# Mutations in a minibinder against an MmcQ/YjbR family protein

The target is an MmcQ/YjbR family DNA-binding protein from Bacillota.

Target sequence: MLDAKSTWKGDIMTYEEVSDYCMAKTGAFVDTPFGPFPICYKVRNRIFLEWYPEGKLTLRCEPVLADYYRRSYPGVVIVGYHCPDRQKPYKNTVYLDRGLEERLIWDMIDISYEEAVKRLTKQDRNKLLDLERKELGL

Starting binder: FSEESRKAAAEVFEKLKKAGKKSGDTSILSYRLSALALVDSGVISQDVFFALFDEIRKYDNEQSQ

Backbone model:
């Protein structure tokens, strides 16, 4: 009965959890290029996660999988928030508080980071690989 | 993903690659659309579908270096 702690958040991913996950990725940094929100996580010159104050994330995804997520989780995964029409097939917005399994959200973040890295120049990808090897002590 | 889902996904992906060679369409998009058709028709489960998409993504990255 008394297991509820004042600081326990339970079932909903927090900003701190999302931020820590993003910042653990090689070469990730935070920026606010559009104002106080969204808070953007970037690798080199590419945004891979946008955090909005309503507890939603905008993420990159290739169109086939992006459409599948939106069809499978209506009202939870929607087309990218404030996204230009040309980018809408490649971006989803997910609500953190609408019951989607955390594993799927972590997967969506991983996929988005990989999509951003894939779009980097060969030179930037090589710099990122060198950084990753250095962090692993290779 | 469970070991069973990853194994099933690998088997499905090998079949997709063989079928693509026969038809002359080995594009990544073709593999993705085939995976979608399989999950939409119920031939594979959602867990197998996600594992399969992961396999296709890894394959695409290897082709792109």
């Amino acid at each position: 009965m008394l297991d509820a702690k004042s600081t326990w958040k339970g079932d909903i991913m927090t900003y701190e959890e999302v931020s820590d996950y993003c910042m653990a990725k090689t070469g990730a940094f935070v920026d606010t290029p559009f104002g106080p929100f969204p808070i953007c996580y970037k690798v080199r010159n590419r945004i891979f996660l946008e955090w909005y104050p309503e507890g939603k994330l905008t993420l990159r995804c290739e169109p086939v999988l992006a459409d599948y997520y939106r069809r499978s989780y209506p009202g939870v995964v929607i087309v990218g928030y404030h996204c230009p029409d040309r980018q809408k097939p490649y971006k989803n917005t997910v609500y953190l508080d609408r019951g989607l399994e955390e594993r799927l959200i972590w997967d969506m973040i991983d996929i988005s980071y990989e999509e951003a890295v894939k779009r980097l120049t060969k030179q930037d990808r090589n710099k990122l690989l060198d950084l990753e090897r250095k962090e692993l002590g290779l | 993903f469970s070991e069973e889902s990853r194994k099933a996904a690998a088997e499905v992906f090998e079949k997709l690659k063989k079928a693509g060679k026969k038809s002359g369409d080995t594009s990544i998009l073709s593999y993705r659309l085939s995976a979608l058709a399989l999950v939409d028709s119920g031939v594979i489960s959602q867990d197998v579908f996600f594992a399969l998409f992961d396999e296709i993504r890894k394959y695409d990255n290897e082709q792109s270096q």

All structures and binding outcomes described here are computed predictions, not measurements.

## R32→K/F49→Y/F50→I/Q65→Y

With R32→K/F49→Y/F50→I/Q65→Y, predicted affinity falls sharply against the starting design, which serves as the reference until a mutant improves on it. In the reference, binder R32 on helix 2 pairs with target E62, while Q65 only grazes the target. On helix 3, F49 rests against target L65 and Y68, and F50 against target Y68, Y69 and L104.

The mutant cannot be placed reliably on the target, so its contacts are unknown. Adding a hydroxyl to one ring and removing its neighbor may spoil a hydrophobic fit, but no mutation is isolated.

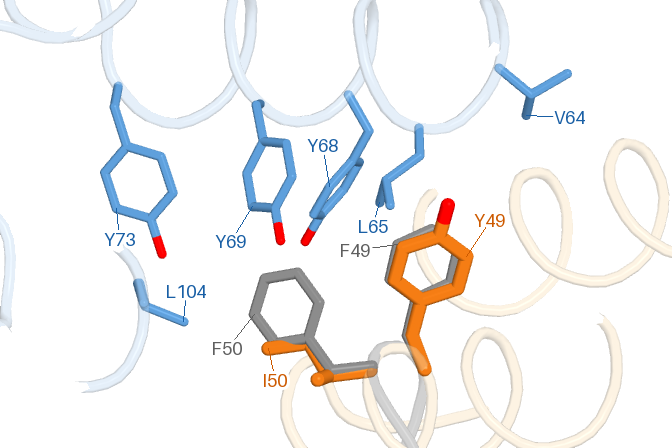
F50→I and F49→Y overlaid on the reference pose, with old side chains gray, new ones orange, and target V64, L65, Y68, Y69, Y73 and L104 blue. Throughout, dashed lines are the polar contacts of just the one model drawn; the text goes by what most predictions agree on, which may be fewer bonds.

## S5→E

The predicted effect of S5→E is negative. Binder S5 sits on helix 1 and makes no lasting contact with the target, and the mutant's binding position is uncertain. The contacts do not explain this loss.

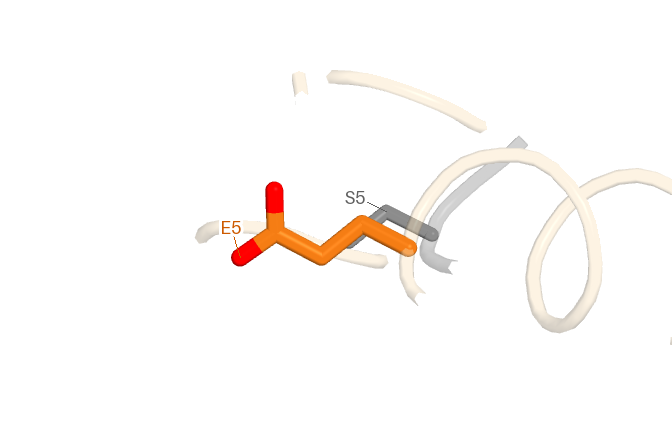
S5→E, with no target residue near enough to show.

## R32→L/Q46→L/F49→L/Q65→E

R32→L/Q46→L/F49→L/Q65→E brings a large fall in predicted affinity. In the reference, binder Q46 on helix 3 hydrogen-bonds to target Y68 and Y73, which a leucine side chain cannot do. Leucine at binder position 49 also offers less surface to target L65 and Y68. Either could matter, but the mutations come together and yield no dependable complex to inspect.

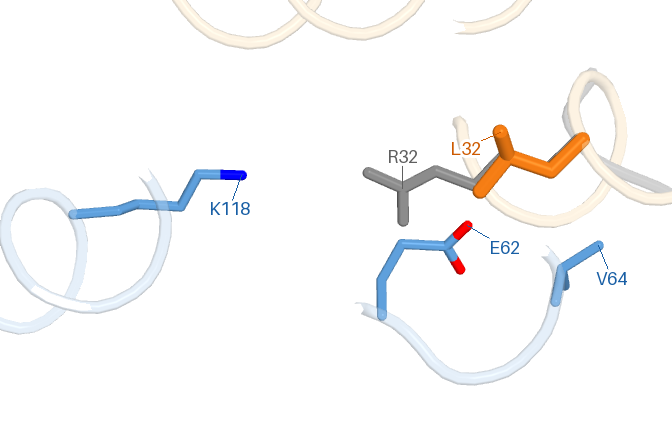
R32→L on the reference pose, beside target E62, V64 and K118.

## F50→D

Predicted affinity falls steeply with F50→D alone. The binder's phenylalanine lies against target Y68, Y69 and L104, whereas the aspartate mutant finds no well-defined position. The likely cost is twofold: the ring's packing disappears, and a carboxylate would have to shed water to sit on a largely nonpolar patch.

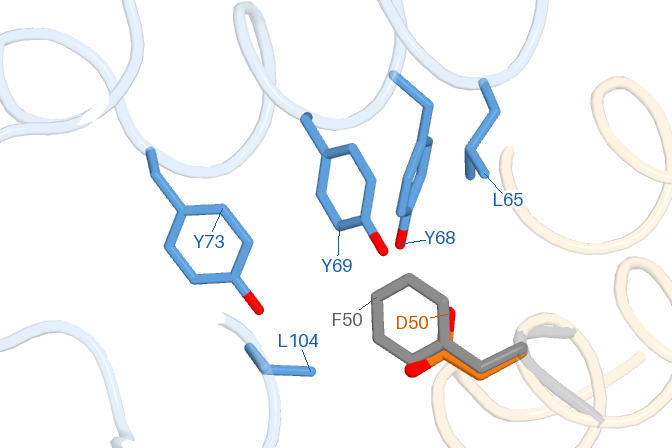
F50→D on the reference pose, among target L65, Y68, Y69, Y73 and L104.

## F1→M/R32→Q/F50→Q/R57→Y

For F1→M/R32→Q/F50→Q/R57→Y, the predicted effect is strongly negative, and no trustworthy arrangement emerges. The binder gives up the F50 ring along with R57, which on helix 3 lies against target I111 and forms a salt bridge with target E114. Those losses are plausible causes, though the result says little about any one mutation.

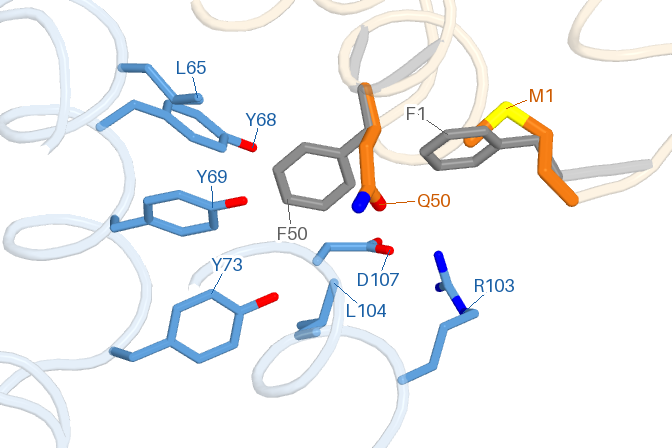
F50→Q and F1→M on the reference pose, with target residues including Y68, Y69, R103, L104 and D107.

## R57→H

On its own, R57→H makes predicted affinity fall a long way. Arginine reaches from the binder to target I111 and E114, offering both a packing surface and a positive tip. Histidine is shorter and mostly neutral, so it probably serves neither purpose well, although the mutant's placement is too uncertain to show this.

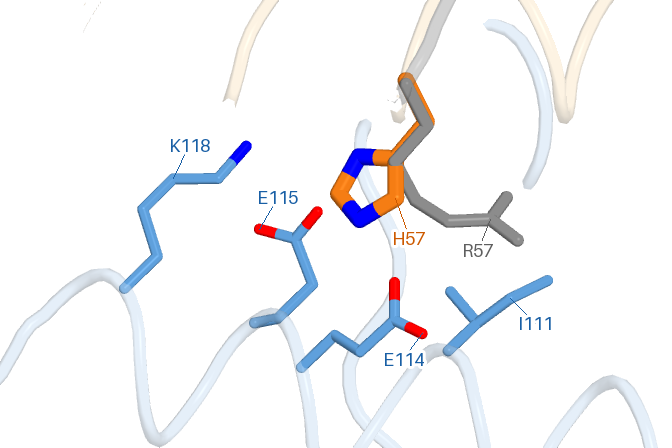
R57→H on the reference pose, near target I111, E114, E115 and K118.

## L36→R

L36→R has a large negative effect on predicted binding. From helix 2, binder L36 nestles against target V64 and Y68, and with arginine there is no settled binding mode. A long, charged side chain is presumably hard to accommodate where leucine covers nonpolar surface, and the like charge of nearby target R71 may add to the difficulty.

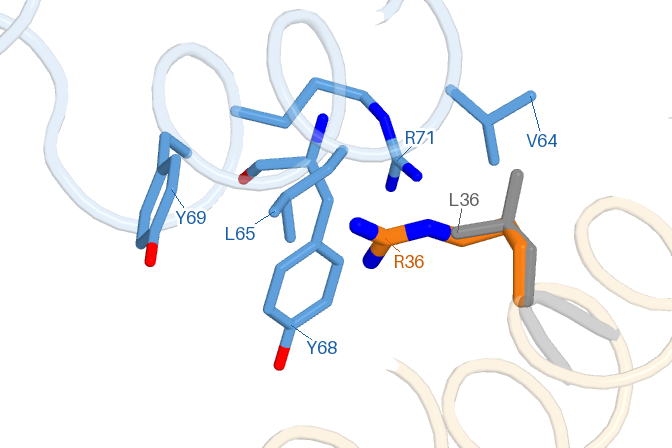
L36→R on the reference pose, with target V64, L65, Y68, Y69 and R71.

## Q46→T

Q46→T sends predicted affinity far below that of the reference. The binder's glutamine hydrogen-bonds to target Y68 and Y73, while no contacts can be assigned with confidence to threonine. Both are polar, which suggests that reach and geometry matter here. Threonine's branching near the backbone also suits a helix less well.

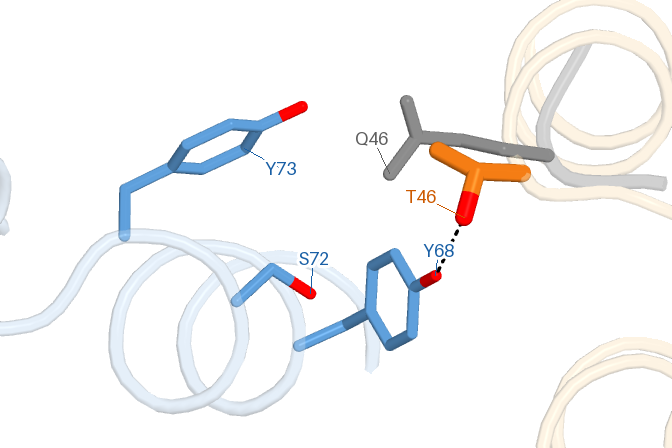
Q46→T beside target Y68, S72 and Y73.

## F49→V

A steep fall in predicted affinity follows F49→V. Binder F49 covers target L65 and Y68, and the valine mutant has no clear bound structure. Hydrophobic character alone seems insufficient, perhaps because valine is too small to span the space the ring fills.

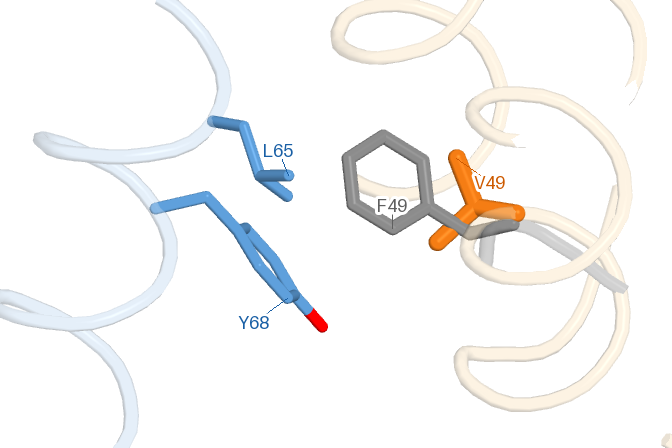
F49→V on the reference pose, facing target L65 and Y68.

## R32→W/L33→E/Q46→R/R57→E

The predicted effect of R32→W/L33→E/Q46→R/R57→E is heavily negative. It puts a charge where binder L33 meets target V64, replaces the amide that bonds to the target's tyrosines, and sets an acid opposite target E114. Each is chemically unpromising, but with the mutations combined and the complex unresolved, their shares are unknown.

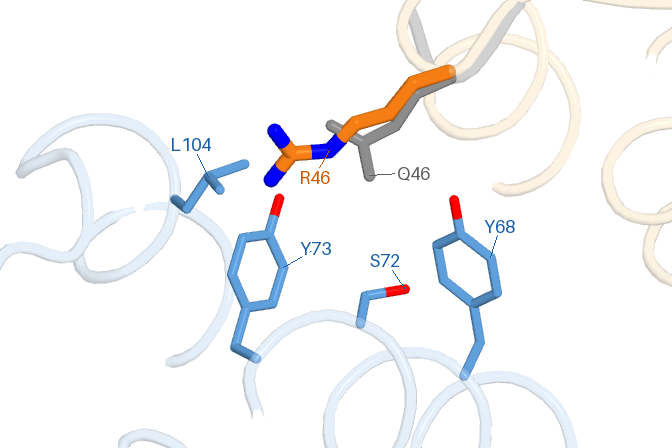
Q46→R on the reference pose, near target Y68, S72, Y73 and L104.

## R32→F/Q46→V/R57→Y/D60→G

Predicted affinity falls greatly with R32→F/Q46→V/R57→Y/D60→G, and the new contacts cannot be read. The binder loses Q46 and R57, both already sensitive to single mutations, which may be explanation enough. Glycine also removes the salt bridge from binder D60 to target K118 and could loosen helix 3.

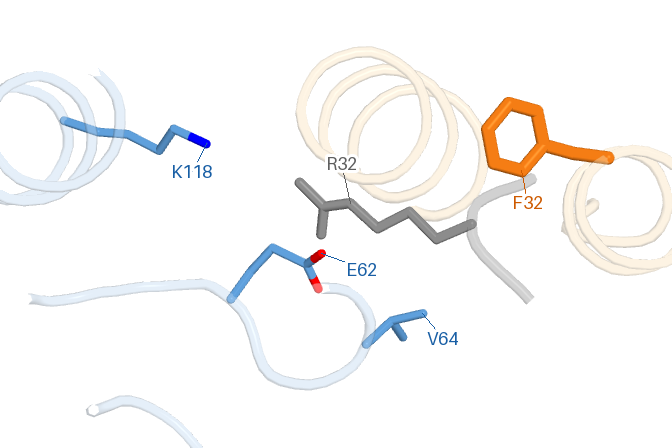
R32→F on the reference pose, with target E62, V64 and K118.

## F1→Y/L36→D/F53→Y/Q65→L

Together, F1→Y/L36→D/F53→Y/Q65→L have a strongly negative predicted effect. The binder's terminal residues only brush the target in the reference, but L36 contacts target V64 and Y68, and F53 on helix 3 contacts target V64 and L65. Bringing a carboxylate and a hydroxyl to this hydrophobic surface may be why the mutant lacks a convincing fit.

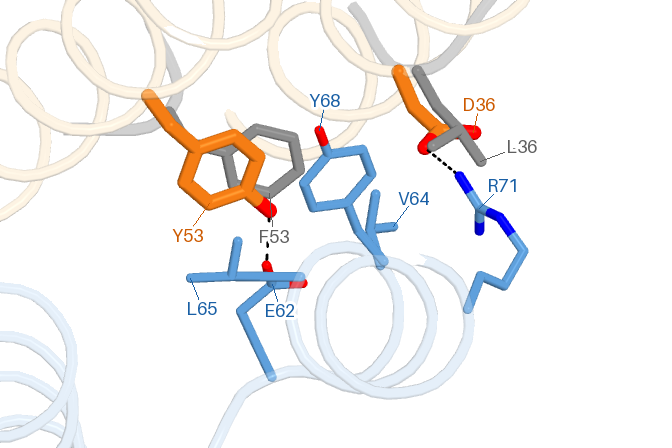
F53→Y and L36→D with target E62, V64, L65, Y68 and R71.

## L36→W/R57→V/N61→Y/Q65→L

With L36→W/R57→V/N61→Y/Q65→L, predicted affinity falls by a wide margin, and the binder's orientation is in doubt. Binder N61 and Q65 are peripheral in the reference, so the other sites are likelier causes. Tryptophan may crowd target V64 and Y68, while valine lacks the length and charge that binder R57 brings to target I111 and E114.

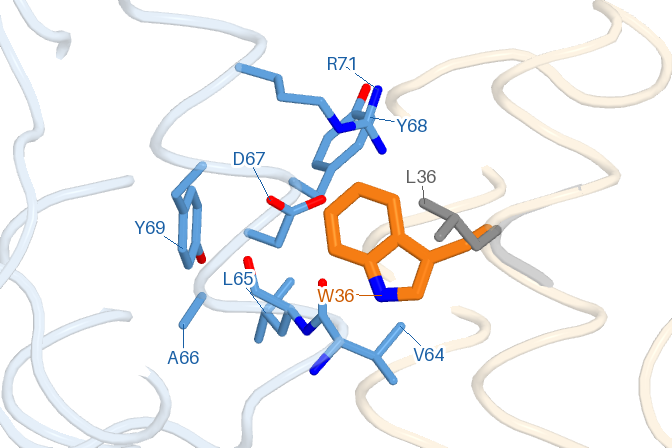
L36→W on the reference pose, with target residues including V64, L65, Y68 and R71.

## F1→L/L36→Q/F50→Q/D60→N

F1→L/L36→Q/F50→Q/D60→N produces a large fall in predicted affinity. Binder L36 and F50 both lean on target Y68 in the reference, and both become polar amides. No reliable complex results, which is consistent with this surface preferring hydrophobic partners even to uncharged polar ones, although neither glutamine is tested alone.

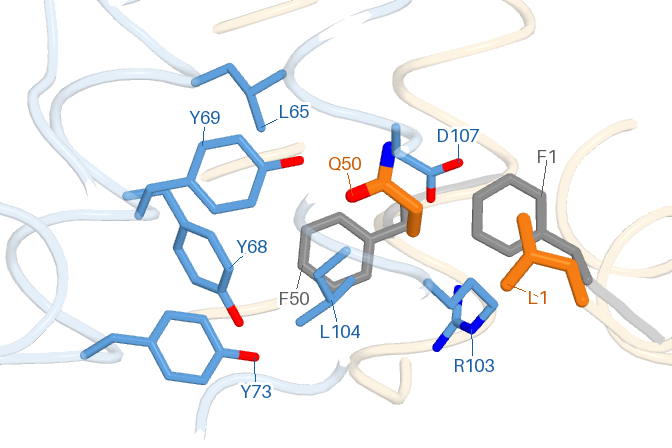
F50→Q and F1→L on the reference pose, with target residues including Y68, Y69, R103, L104 and D107.

## F1→M/L29→E/R32→F/L33→E

The predicted effect is sharply negative for F1→M/L29→E/R32→F/L33→E. In the reference, binder R32 and L33 lie against target V64, with binder L29 at its edge. The new glutamates would be poor partners for valine and might be repelled by target E62. This remains an inference, since the mutant's position is poorly defined.

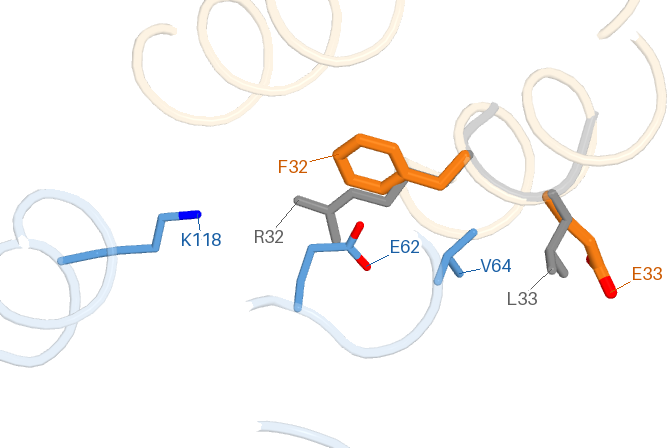
R32→F and L33→E on the reference pose, near target E62, V64 and K118.

## F53→M

With F53→M, predicted affinity rises sharply, and this mutant becomes the reference. Binder M53 sits against target V64 and L65, just as the phenylalanine does, so a change of partners does not explain the gain. Methionine is still hydrophobic but slimmer and more flexible, and it may follow the target helix more comfortably than a rigid ring.

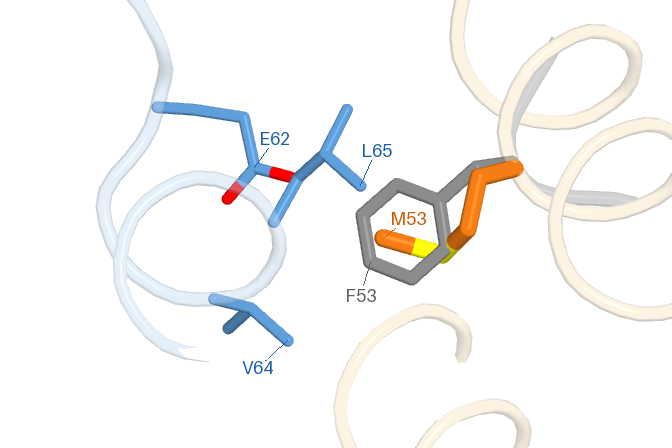
F53→M beside target E62, V64 and L65.

## F1→M/V12→I/L16→I/R32→Q

Added to F53→M, F1→M/V12→I/L16→I/R32→Q has a positive predicted effect, and all these mutations carry into the new reference. Binder Q32 keeps the packing against target E62 and V64. It gives up arginine's salt bridge to E62 but also removes a positive charge close to target K118. Meanwhile, binder R57 switches its salt bridge from target E114 to E62, and binder M53 gains contact with E62 too.

Binder F1 rests on target R103 in the previous reference, whereas M1 has no persistent partner. Positions 12 and 16 on binder helix 1 have none before or after. Relief of repulsion, with target E62 still paired, is a reasonable explanation, but the isoleucines could also help through the binder's fold. No mutation can take sole credit.

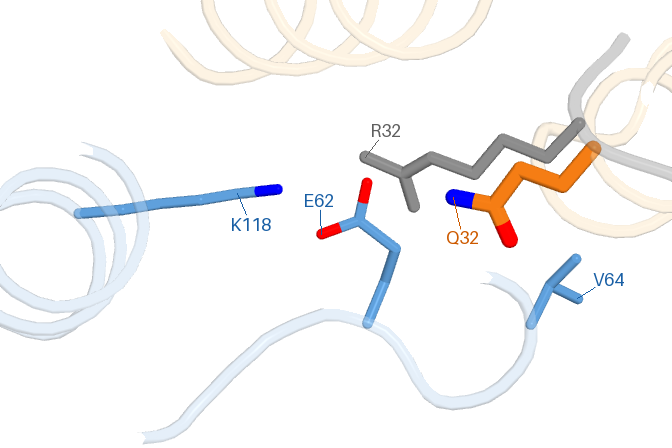
R32→Q with target E62, V64 and K118.

## D60→K

D60→K leaves predicted affinity about level and is not carried forward. Binder D60 forms a salt bridge with target K118, while lysine makes no sustained contact. The bridge apparently contributes little, perhaps because it lies near the end of helix 3, where lysine could turn toward water.

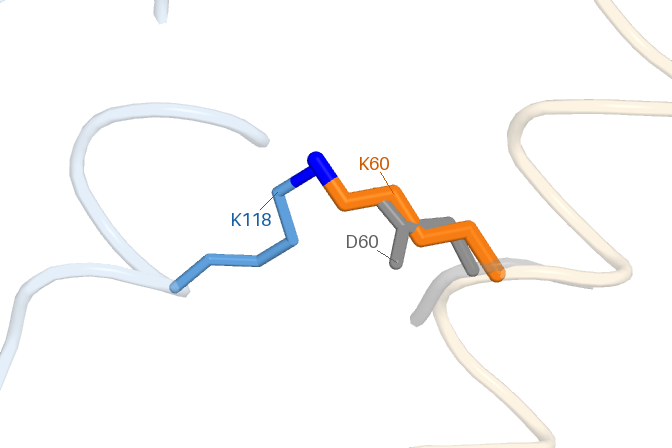
D60→K near target K118.

## Q65→L

The predicted effect of Q65→L is roughly neutral, so the reference stands. Neither glutamine nor leucine at the binder's C-terminus holds a contact with the target. A salt bridge appears elsewhere, between binder D47 and target R103, without an evident benefit.

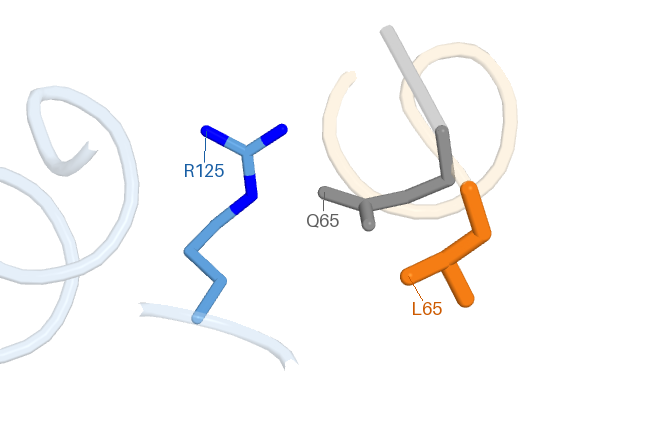
Q65→L with target R125.

## The resulting design

The best design carries F1→M/V12→I/L16→I/R32→Q/F53→M. Its predicted affinity is far above that of the starting binder, and its interface is modelled with confidence.

Final binder: MSEESRKAAAEIFEKIKKAGKKSGDTSILSYQLSALALVDSGVISQDVFFALMDEIRKYDNEQSQ

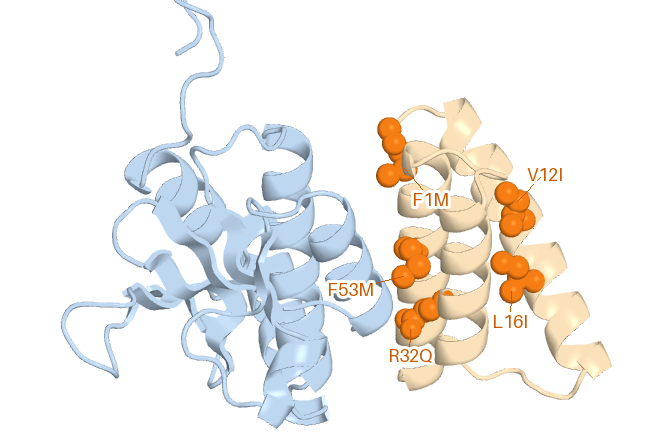
The whole final complex, with the target pale blue, the binder pale orange and the side chains that differ from the start as orange spheres.

## What the target wants from a binder

The predictions favor hydrophobic cover for the target helix bearing V64, L65, Y68 and Y69. Binder L33, L36 and V39 supply it from helix 2, and F49, F50 and M53 from helix 3, with F50 also reaching target L104. Shape appears to matter: phenylalanine is the best residue tried at binder positions 49 and 50, while flexible methionine is much preferred at 53.

Around this core, the predictions favor polar side chains with reach. Binder Q46 hydrogen-bonds to target Y68 and Y73, and binder R57 lies along target I111 while pairing with a target glutamate. Neutral glutamine fits binder position 32, between target E62 and K118, though its benefit is not isolated. Binder D40 pairs with target R71 but is untested, and the single mutations at binder positions 60 and 65 make little difference.

The predictions argue against charge at binder positions 36 and 50, and against shorter side chains at 46, 49 and 57. They also disfavor S5→E, for no visible reason. A failed combination does not rule out each of its members, since F1→M and R32→Q appear both in a much poorer mutant and in the best design.